# Side-chain chemistry at a nanobody interface with a DUF3795 protein

The site on the DUF3795 domain-containing protein from *Candidatus* Cloacimonas sp. mixes aromatic and aliphatic side chains with charged ones, spread over helices and loops. A binder must cover the nonpolar surface while giving polar groups either a partner or access to water. The binder here is a 114-residue nanobody (VHH).

Target sequence: MKKLISACGIDCSKCEAYIATINDDNDLRQKVAVEWSKRYQHQMSHAEINCNACQSEGIKFSWCAKCPIRACATAKGYRTCAECSDLPCDTNKFLYEVAPEALANLKELM

Starting binder: QVQLQESGGGLVQAGGSLRLSCAASGSTISNNPAGWYRQAPGKQREFVAISWFPPLFYAGSVKGRFTISRDNAKNTVYLQMNSLEPEDTAVYYCNVFADNRLYWGQGTQVTVSA

Folding the sequences together gives this model.
Amino acid sequence: MKKLISACGIDCSKCEAYIATINDDNDLRQKVAVEWSKRYQHQMSHAEINCNACQSEGIKFSWCAKCPIRACATAKGYRTCAECSDLPCDTNKFLYEVAPEALANLKELM
Amino acid sequence: QVQLQESGGGLVQAGGSLRLSCAASGSTISNNPAGWYRQAPGKQREFVAISWFPPLFYAGSVKGRFTISRDNAKNTVYLQMNSLEPEDTAVYYCNVFADNRLYWGQGTQVTVSA
């Protein structure tokens, strides 16, 4: 699947919520809802698992709709944080400690 | 607009436990990413844990020992710290991402004696 690089550098093409959405795969939505409900200790239904990726015009999962990293990039007129001279910053640096491939993706765009 | 106050720090022996609290005022933070960072003397502030929608992220050095959680009714974020080691000694800060801003508390000292 072709990479879909988000504002923060995460590849949305690998996200199970995105995959379930583009394939209209309700079994995968249910799997994600169960796994994420347990991990976050917050009940979600499969009907909530919809996301057309960070930089698309379509519906976004509630996290992506409220994401401070995407909001910051958008407010500055950037498509990704690769365009920002402050990368990495206190808003996004935690991500690169746990998902260093996101920063690598941004560096490939520079 | 958002004010954060950490509490629950103190002196504890290695192997012990503490629970830190981060009480928010000024705005409800139940739908905002919140996290814990720490800074030891002479070191840079480092990431400890963050609760984002819904993923929880932990620094490798604390994974399995620390747990971030929330009580939305109390507008409070917690860090449960188990199996504490002297290397966990630091000032612990909570933060919240709201209104395109990063809000920080004033910090609470955690000291782990050998």

All structures and binding effects described here are computed, not measured. Numbering is sequential along each chain and follows no antibody scheme. Each candidate carries substitutions in the binder and is compared with the template, the best design so far.

## 1. p.Phe97Met

The p.Phe97Met substitution raises this binder's predicted affinity. In CDR3, Phe97 rests against target Pro68. Methionine keeps that contact and also reaches target Thr91, perhaps because a flexible chain follows the surface better than a phenyl ring. This candidate becomes the template.

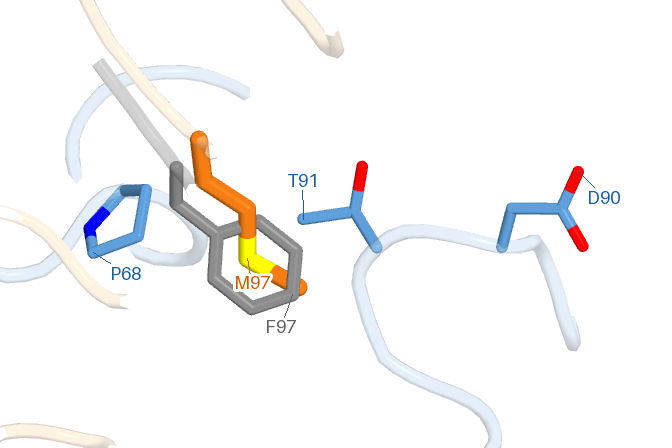
The p.Phe97Met site, with the old side chain in gray, the new one in orange, and target Pro68, Asp90 and Thr91 in blue. In every panel, a dashed line is a polar contact in that particular model; only those that persist from model to model count as bonds in the text.

## 2. p.Pro55Ser

The affinity prediction for p.Pro55Ser is a steep decline from the template. Pro55, in CDR2, lies against target Tyr40 and Trp63, whereas the serine variant cannot be placed reliably on the target. Losing proline's nonpolar ring and backbone restraint is a plausible cause. The template is retained.

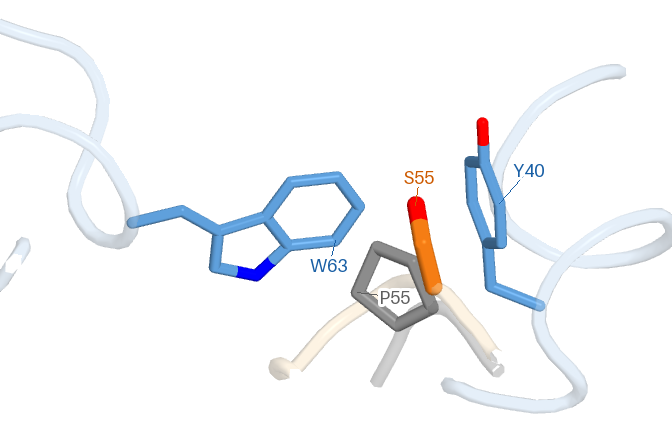
The p.Pro55Ser variant laid onto the earlier pose, beside target Tyr40 and Trp63.

## 3. p.Pro54His/p.Asn100Ala

The p.Pro54His/p.Asn100Ala pair is expected to leave the binder holding the target more tightly. In CDR2, Pro54 contacts target His42 and Trp63. Histidine preserves this packing and adds hydrogen bonds to both, which a proline side chain cannot form. In CDR3, position 100 touches target Ala71 before and after. The hydrogen bonds offer an explanation, although neither substitution is tested alone. Both are carried forward.

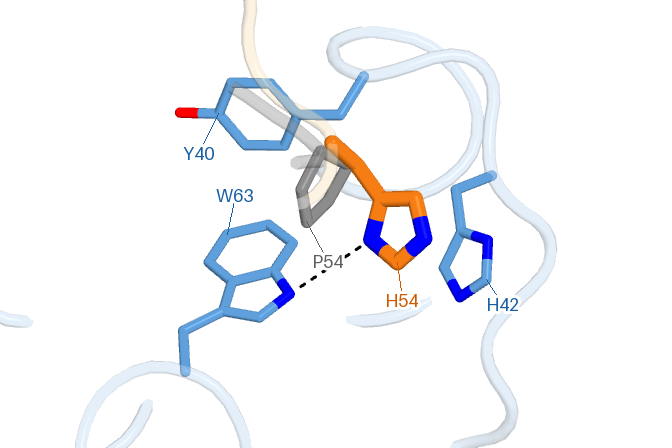
The p.Pro54His site with target Tyr40, His42 and Trp63.

## 4. p.Met97His

With p.Met97His, the candidate ranks far below the template in predicted binding. Binder Met97 packs against target Pro68 and Thr91, but the histidine variant yields no trustworthy pose, so its contacts cannot be compared. A rigid, polar ring may be hard to accommodate in this sequence background. The template keeps methionine.

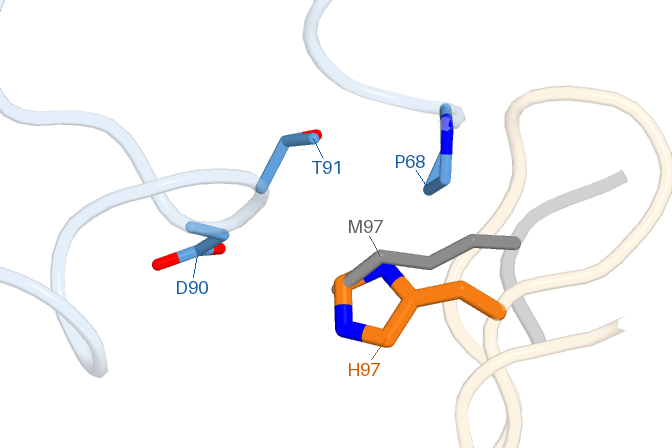
The p.Met97His site with target Pro68, Asp90 and Thr91.

## 5. p.Ala34Leu

Modeled here is p.Ala34Leu, and it appears to impair binding severely. Neither residue at this CDR1 position makes sustained contact with the target, yet the binder moves. Its Ser30 and Asn31 gain hydrogen bonds to target His42, while framework Tyr37 loses target Asp90 and Lys93, and framework Arg45 loses its salt bridge to target Asp90. The extra bulk may act indirectly, by disturbing the nanobody's own packing. The substitution is dropped.

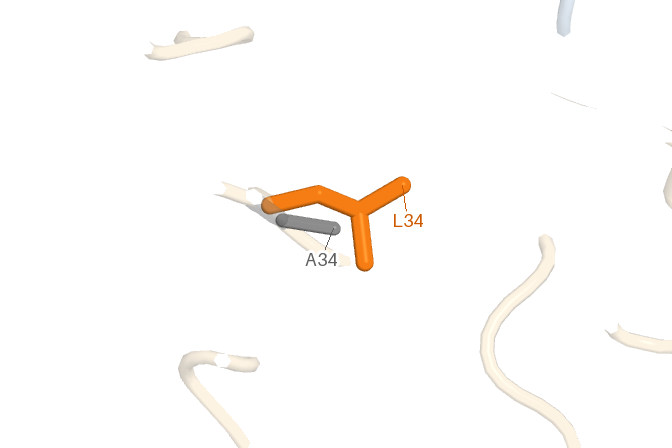
The p.Ala34Leu site, with the old binder laid onto the new pose and no target residue near enough to draw.

## 6. p.Asn31Asp

The predicted interaction between the target and the p.Asn31Asp variant suffers greatly. In CDR1, Asn31 only grazes target Lys66, and aspartate forms a salt bridge with it. The pose shifts, however. Binder Phe47 and Phe53 find new contacts, but framework Tyr37 loses target Asp90 and Lys93, and the salt bridge from binder Arg45 breaks. The new ion pair apparently does not repay these losses, and the template stands.

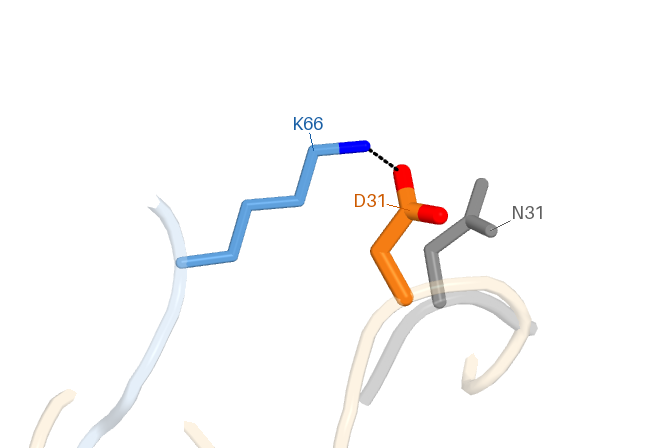
The p.Asn31Asp site with target Lys66.

## 7. p.Ile50Leu

The p.Ile50Leu substitution sharply lowers this binder's computed affinity. Both isomers at this CDR2 position contact target Phe94, but leucine comes with an altered pose. Binder Trp52 trades target Ile69 for Trp63, binder Met97 gains target Phe94, and binder His54 stops packing against target Trp63. Side-chain branching may therefore influence how the whole loop sits. Isoleucine stays.

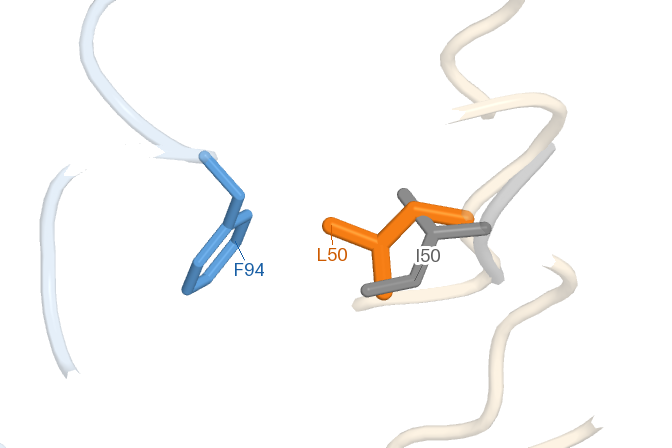
The p.Ile50Leu site and target Phe94, with the old binder laid onto the new pose.

## 8. p.Trp52Tyr/p.His54Gly/p.Ala100Asn

For p.Trp52Tyr/p.His54Gly/p.Ala100Asn, the affinity prediction is a decline from the template. In CDR2, Trp52 spans target Cys67, Pro68, Ile69 and Phe94, of which the smaller tyrosine keeps Pro68 and Phe94. Binder Gly54 gives up the hydrogen bonds to target His42 and Trp63, and binder Asn100 only brushes target Ala71. Contact thins at every changed position, so the cost cannot be assigned to one. None is kept.

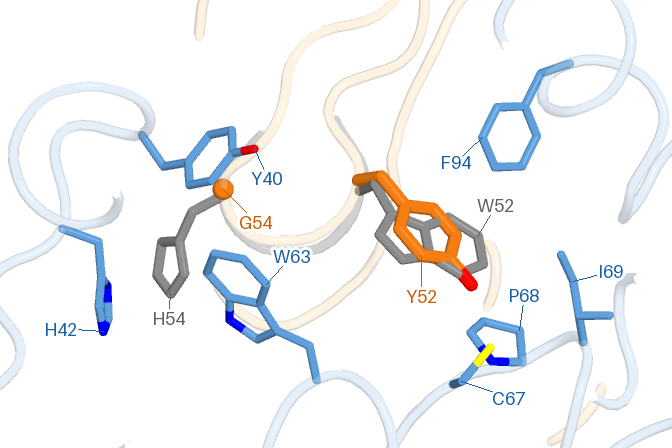
The p.Trp52Tyr/p.His54Gly sites with target residues including His42, Trp63, Pro68 and Phe94.

## 9. p.Thr28Ser/p.Met97His/p.Ala98Leu

Together, p.Thr28Ser/p.Met97His/p.Ala98Leu are expected to leave the binder more tightly bound. Binder positions 28 (CDR1) and 98 (CDR3) have no persistent target contact before or after. Binder His97 meets target Pro68 and Thr91 as methionine does, and binder Trp52 loses target Cys67. These contacts do not explain the gain. Because p.Met97His alone fares very poorly, its effect seems to depend on its companions, possibly through the neighboring Leu98 adjusting CDR3. All three substitutions enter the template.

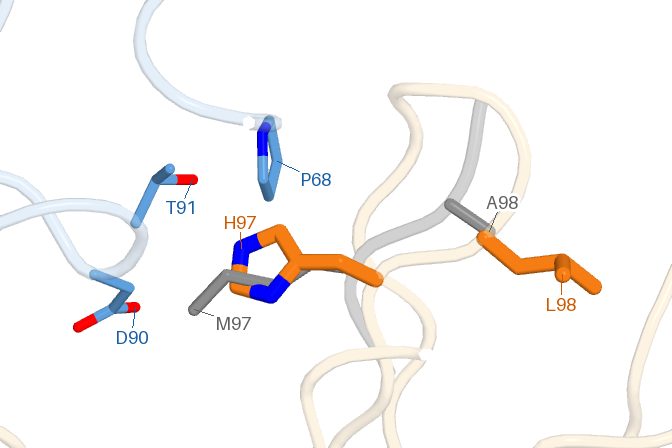
The p.Met97His/p.Ala98Leu sites with target Pro68, Asp90 and Thr91.

## 10. p.Pro55Leu

With p.Pro55Leu, the candidate is predicted to rank below the template as a binder. Leucine still covers target Tyr40 and Trp63, but its CDR2 neighbors rearrange. Binder Trp52 leaves target Ile69 for Trp63, Lys66 and Cys67, binder Phe53 loses target Pro68, and binder His54 loses its hydrogen bond to target Trp63. This suggests that proline supplies loop shape as well as nonpolar surface. It is retained.

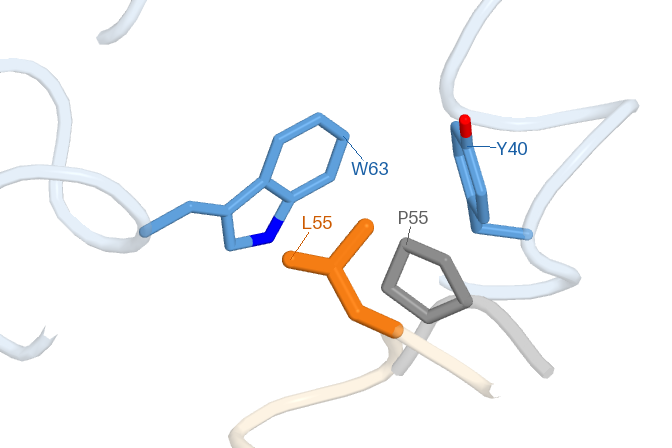
The p.Pro55Leu site with target Tyr40 and Trp63.

## 11. p.Phe53Tyr/p.Pro55Val

As modeled, p.Phe53Tyr/p.Pro55Val appears to weaken binding greatly. In CDR2, Phe53 lies across target Trp63, Lys66 and Pro68, whereas tyrosine retains only Lys66. Binder Val55 keeps target Trp63 but loses Tyr40, and binder His54 again loses its hydrogen bond to target Trp63. The added hydroxyl, the missing proline or both could be responsible. The template is unchanged.

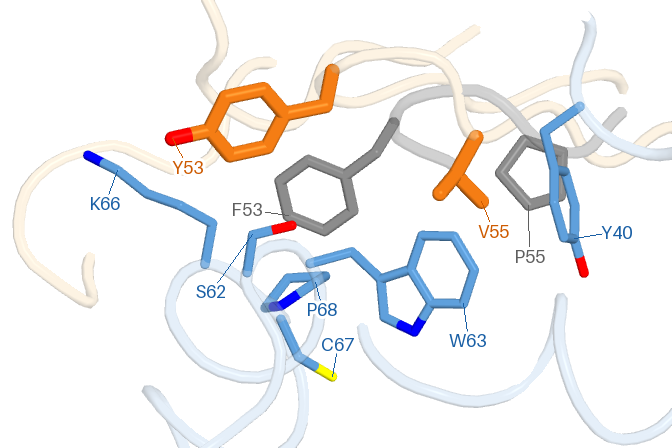
The p.Phe53Tyr/p.Pro55Val sites with target residues including Tyr40, Trp63, Lys66 and Pro68.

## 12. p.Phe53Gly/p.His54Pro

The computed interaction between the target and the p.Phe53Gly/p.His54Pro variant suffers heavily. Glycine removes the ring that covers target Trp63, Lys66 and Pro68. Proline still touches target His42 and Trp63, but without histidine's hydrogen bonds. CDR2 thus loses nonpolar and polar contacts together, which probably accounts for the decline. Neither substitution is adopted.

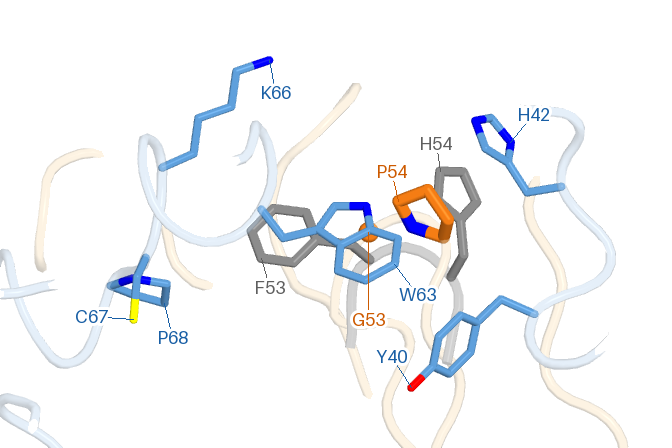
The p.Phe53Gly/p.His54Pro sites with target residues including His42, Trp63, Lys66 and Pro68.

## 13. p.Ile50Phe/p.Pro55Glu/p.Tyr58Leu

The p.Ile50Phe/p.Pro55Glu/p.Tyr58Leu combination greatly lowers predicted affinity. In the template's CDR2, Ile50 contacts target Phe94, Pro55 meets target Tyr40 and Trp63, and Tyr58 skims target Val98. The variant has no dependable pose. Crowding at position 50 and a charge facing aromatic rings at position 55 are possible causes that cannot be separated here. The candidate is set aside.

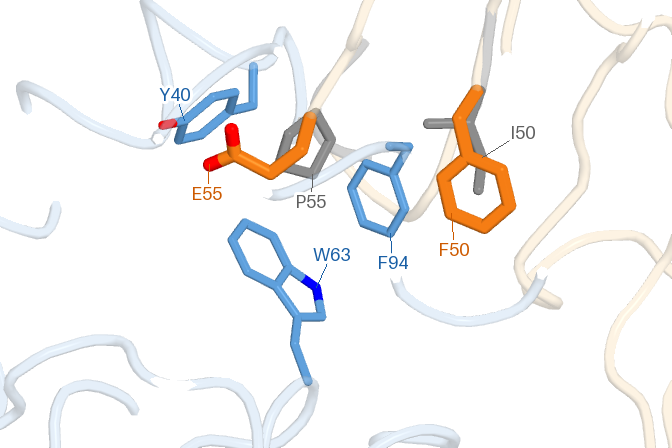
The p.Ile50Phe/p.Pro55Glu sites, with the variant laid onto the earlier pose beside target Tyr40, Trp63 and Phe94.

## 14. p.Pro33Thr

The computed affinity of p.Pro33Thr marks a decline from the template. In CDR1, Pro33 sits against target Pro68. Threonine keeps this contact, and binder Ala100 gains one with target Ala71, so the contacts leave the decline unexplained. Proline's backbone constraint may matter, and the template keeps it.

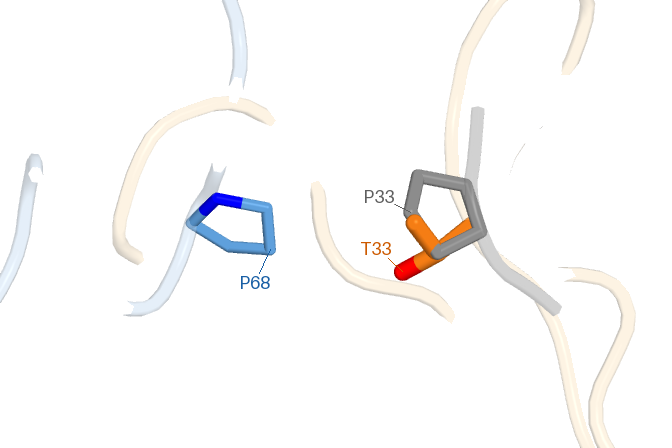
The p.Pro33Thr site with target Pro68.

## 15. p.Asn31Met/p.Pro33Val/p.Phe53Gly

The p.Asn31Met/p.Pro33Val/p.Phe53Gly set is expected to leave the binder much less tightly bound. Binder Met31 makes a glancing contact with target Lys66, and binder Val33 still meets target Pro68. Binder Gly53 loses the phenyl ring's packing, and the adjacent His54 disengages from target Trp63. New contacts from binder Trp52 and Ala100 apparently fail to compensate. The result resembles candidate 12, though neither isolates p.Phe53Gly. The template stands.

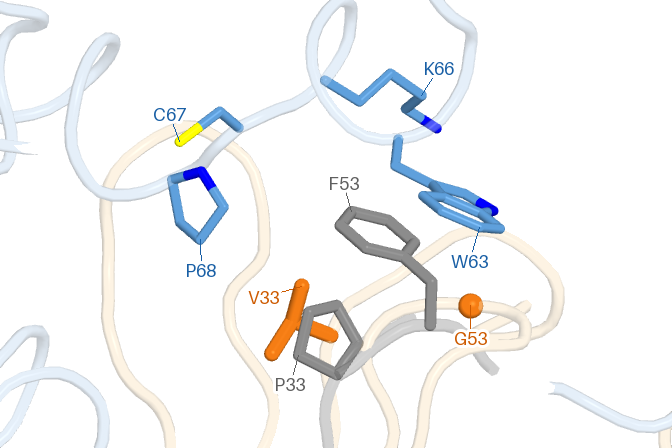
The p.Pro33Val/p.Phe53Gly sites with target Trp63, Lys66, Cys67 and Pro68.

## 16. p.Phe57Gln/p.Tyr58Gln

With p.Phe57Gln/p.Tyr58Gln, predicted binding ranks far below that of the template. In CDR2, Phe57 packs against target Phe94 and Val98, whereas glutamine only brushes target Arg39, Tyr40 and Val98. Binder position 58 remains marginal. The pose shifts, bringing other binder residues onto target Phe94 and Val98 and costing framework contacts with target Asp90 and Lys93. A polar amide probably suits this hydrophobic patch poorly, although the two substitutions are not separated. Both are discarded.

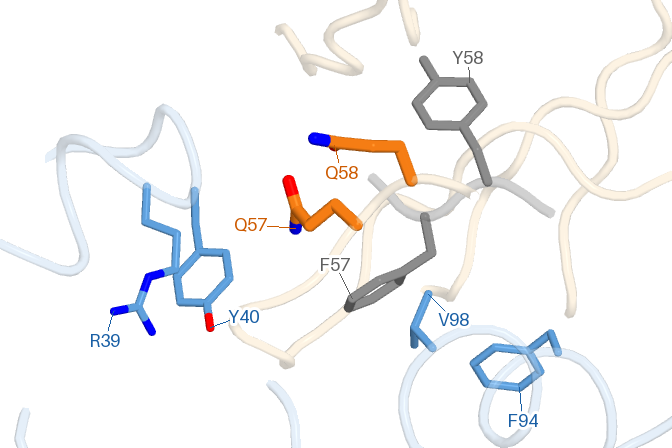
The p.Phe57Gln/p.Tyr58Gln sites with target Arg39, Tyr40, Phe94 and Val98.

## 17. p.Pro33Ile

The substitution modeled here, p.Pro33Ile, appears to impair binding strongly. Isoleucine maintains contact with target Pro68, but binder Trp52 and Phe53 both lose theirs, and binder His54 loses its hydrogen bond to target Trp63. The larger side chain may crowd CDR2 away, consistent with the milder penalty for threonine. Proline remains.

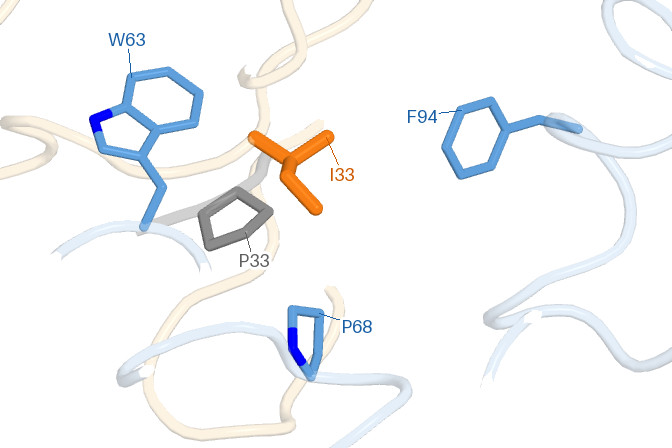
The p.Pro33Ile site with target Trp63, Pro68 and Phe94.

## 18. p.Pro33Trp/p.Pro55Glu/p.Phe57Tyr

The modeled interaction between the target and the p.Pro33Trp/p.Pro55Glu/p.Phe57Tyr variant suffers severely. Binder Trp33 reaches target Phe94 as well as Pro68, and binder Tyr57 preserves packing with target Phe94 and Val98. Binder Glu55, however, loses target Tyr40 and Trp63. In the shifted pose, binder Phe53 leaves target Lys66 and Pro68, and binder His54 loses its hydrogen bond to target His42. Added bulk and charge may both contribute. The candidate is not adopted.

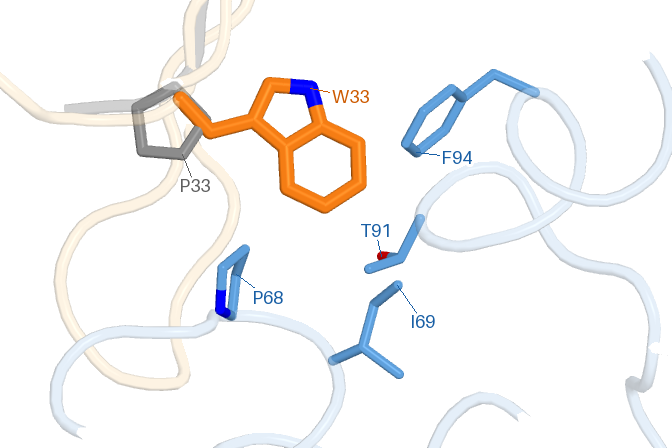
The p.Pro33Trp site with target Pro68, Ile69, Thr91 and Phe94.

## The resulting design

Candidate 9 is the best overall, with predicted binding far better than that of the starting design. It differs from the start by p.Thr28Ser/p.Pro54His/p.Phe97His/p.Ala98Leu/p.Asn100Ala.

Final binder: QVQLQESGGGLVQAGGSLRLSCAASGSSISNNPAGWYRQAPGKQREFVAISWFHPLFYAGSVKGRFTISRDNAKNTVYLQMNSLEPEDTAVYYCNVHLDARLYWGQGTQVTVSA

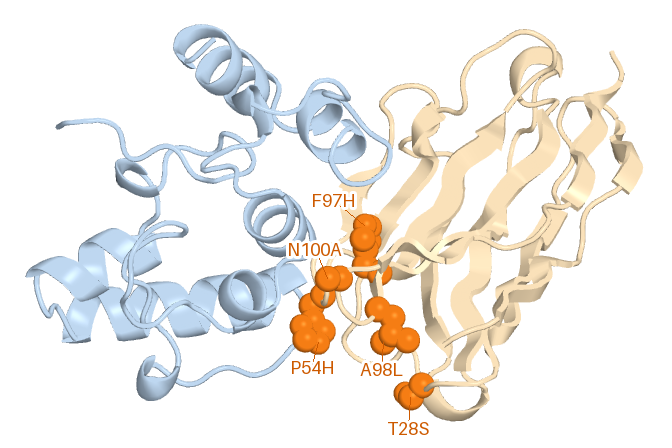
The whole final complex, with the target in pale blue, the binder in pale orange, and side chains that differ from the start as orange spheres.

## What this target wants from a binder

The predictions favor a closely fitted, largely hydrophobic CDR2. Binder Ile50 offers a β-branched chain to target Phe94, while binder Trp52, Phe53 and Phe57 spread aromatic rings over the surface formed by target Trp63, Pro68, Phe94 and Val98. At binder position 54, the favored designs carry histidine, which both packs and hydrogen-bonds with target His42 and Trp63. Compact, rigid proline is preferred at binder positions 33 and 55.

At binder position 97, facing target Pro68 and Thr91, methionine is favored over phenylalanine, and histidine is favored only in the design that also carries Ser28 and Leu98. The framework contributes too: Phe47 meets target Phe94 and Glu97, and Tyr37 and Arg45 engage target Asp90 and Lys93. Binder Leu102 and Trp104 add packing around target Asp90.

The predictions disfavor extra bulk at binder positions 33 and 34, altered branching at 50, polar or charged replacements at 55, and combinations that strip rings from CDR2. They also caution against judging a substitution by its own contacts, since even a new salt bridge can accompany a much poorer predicted outcome when the rest of the interface moves.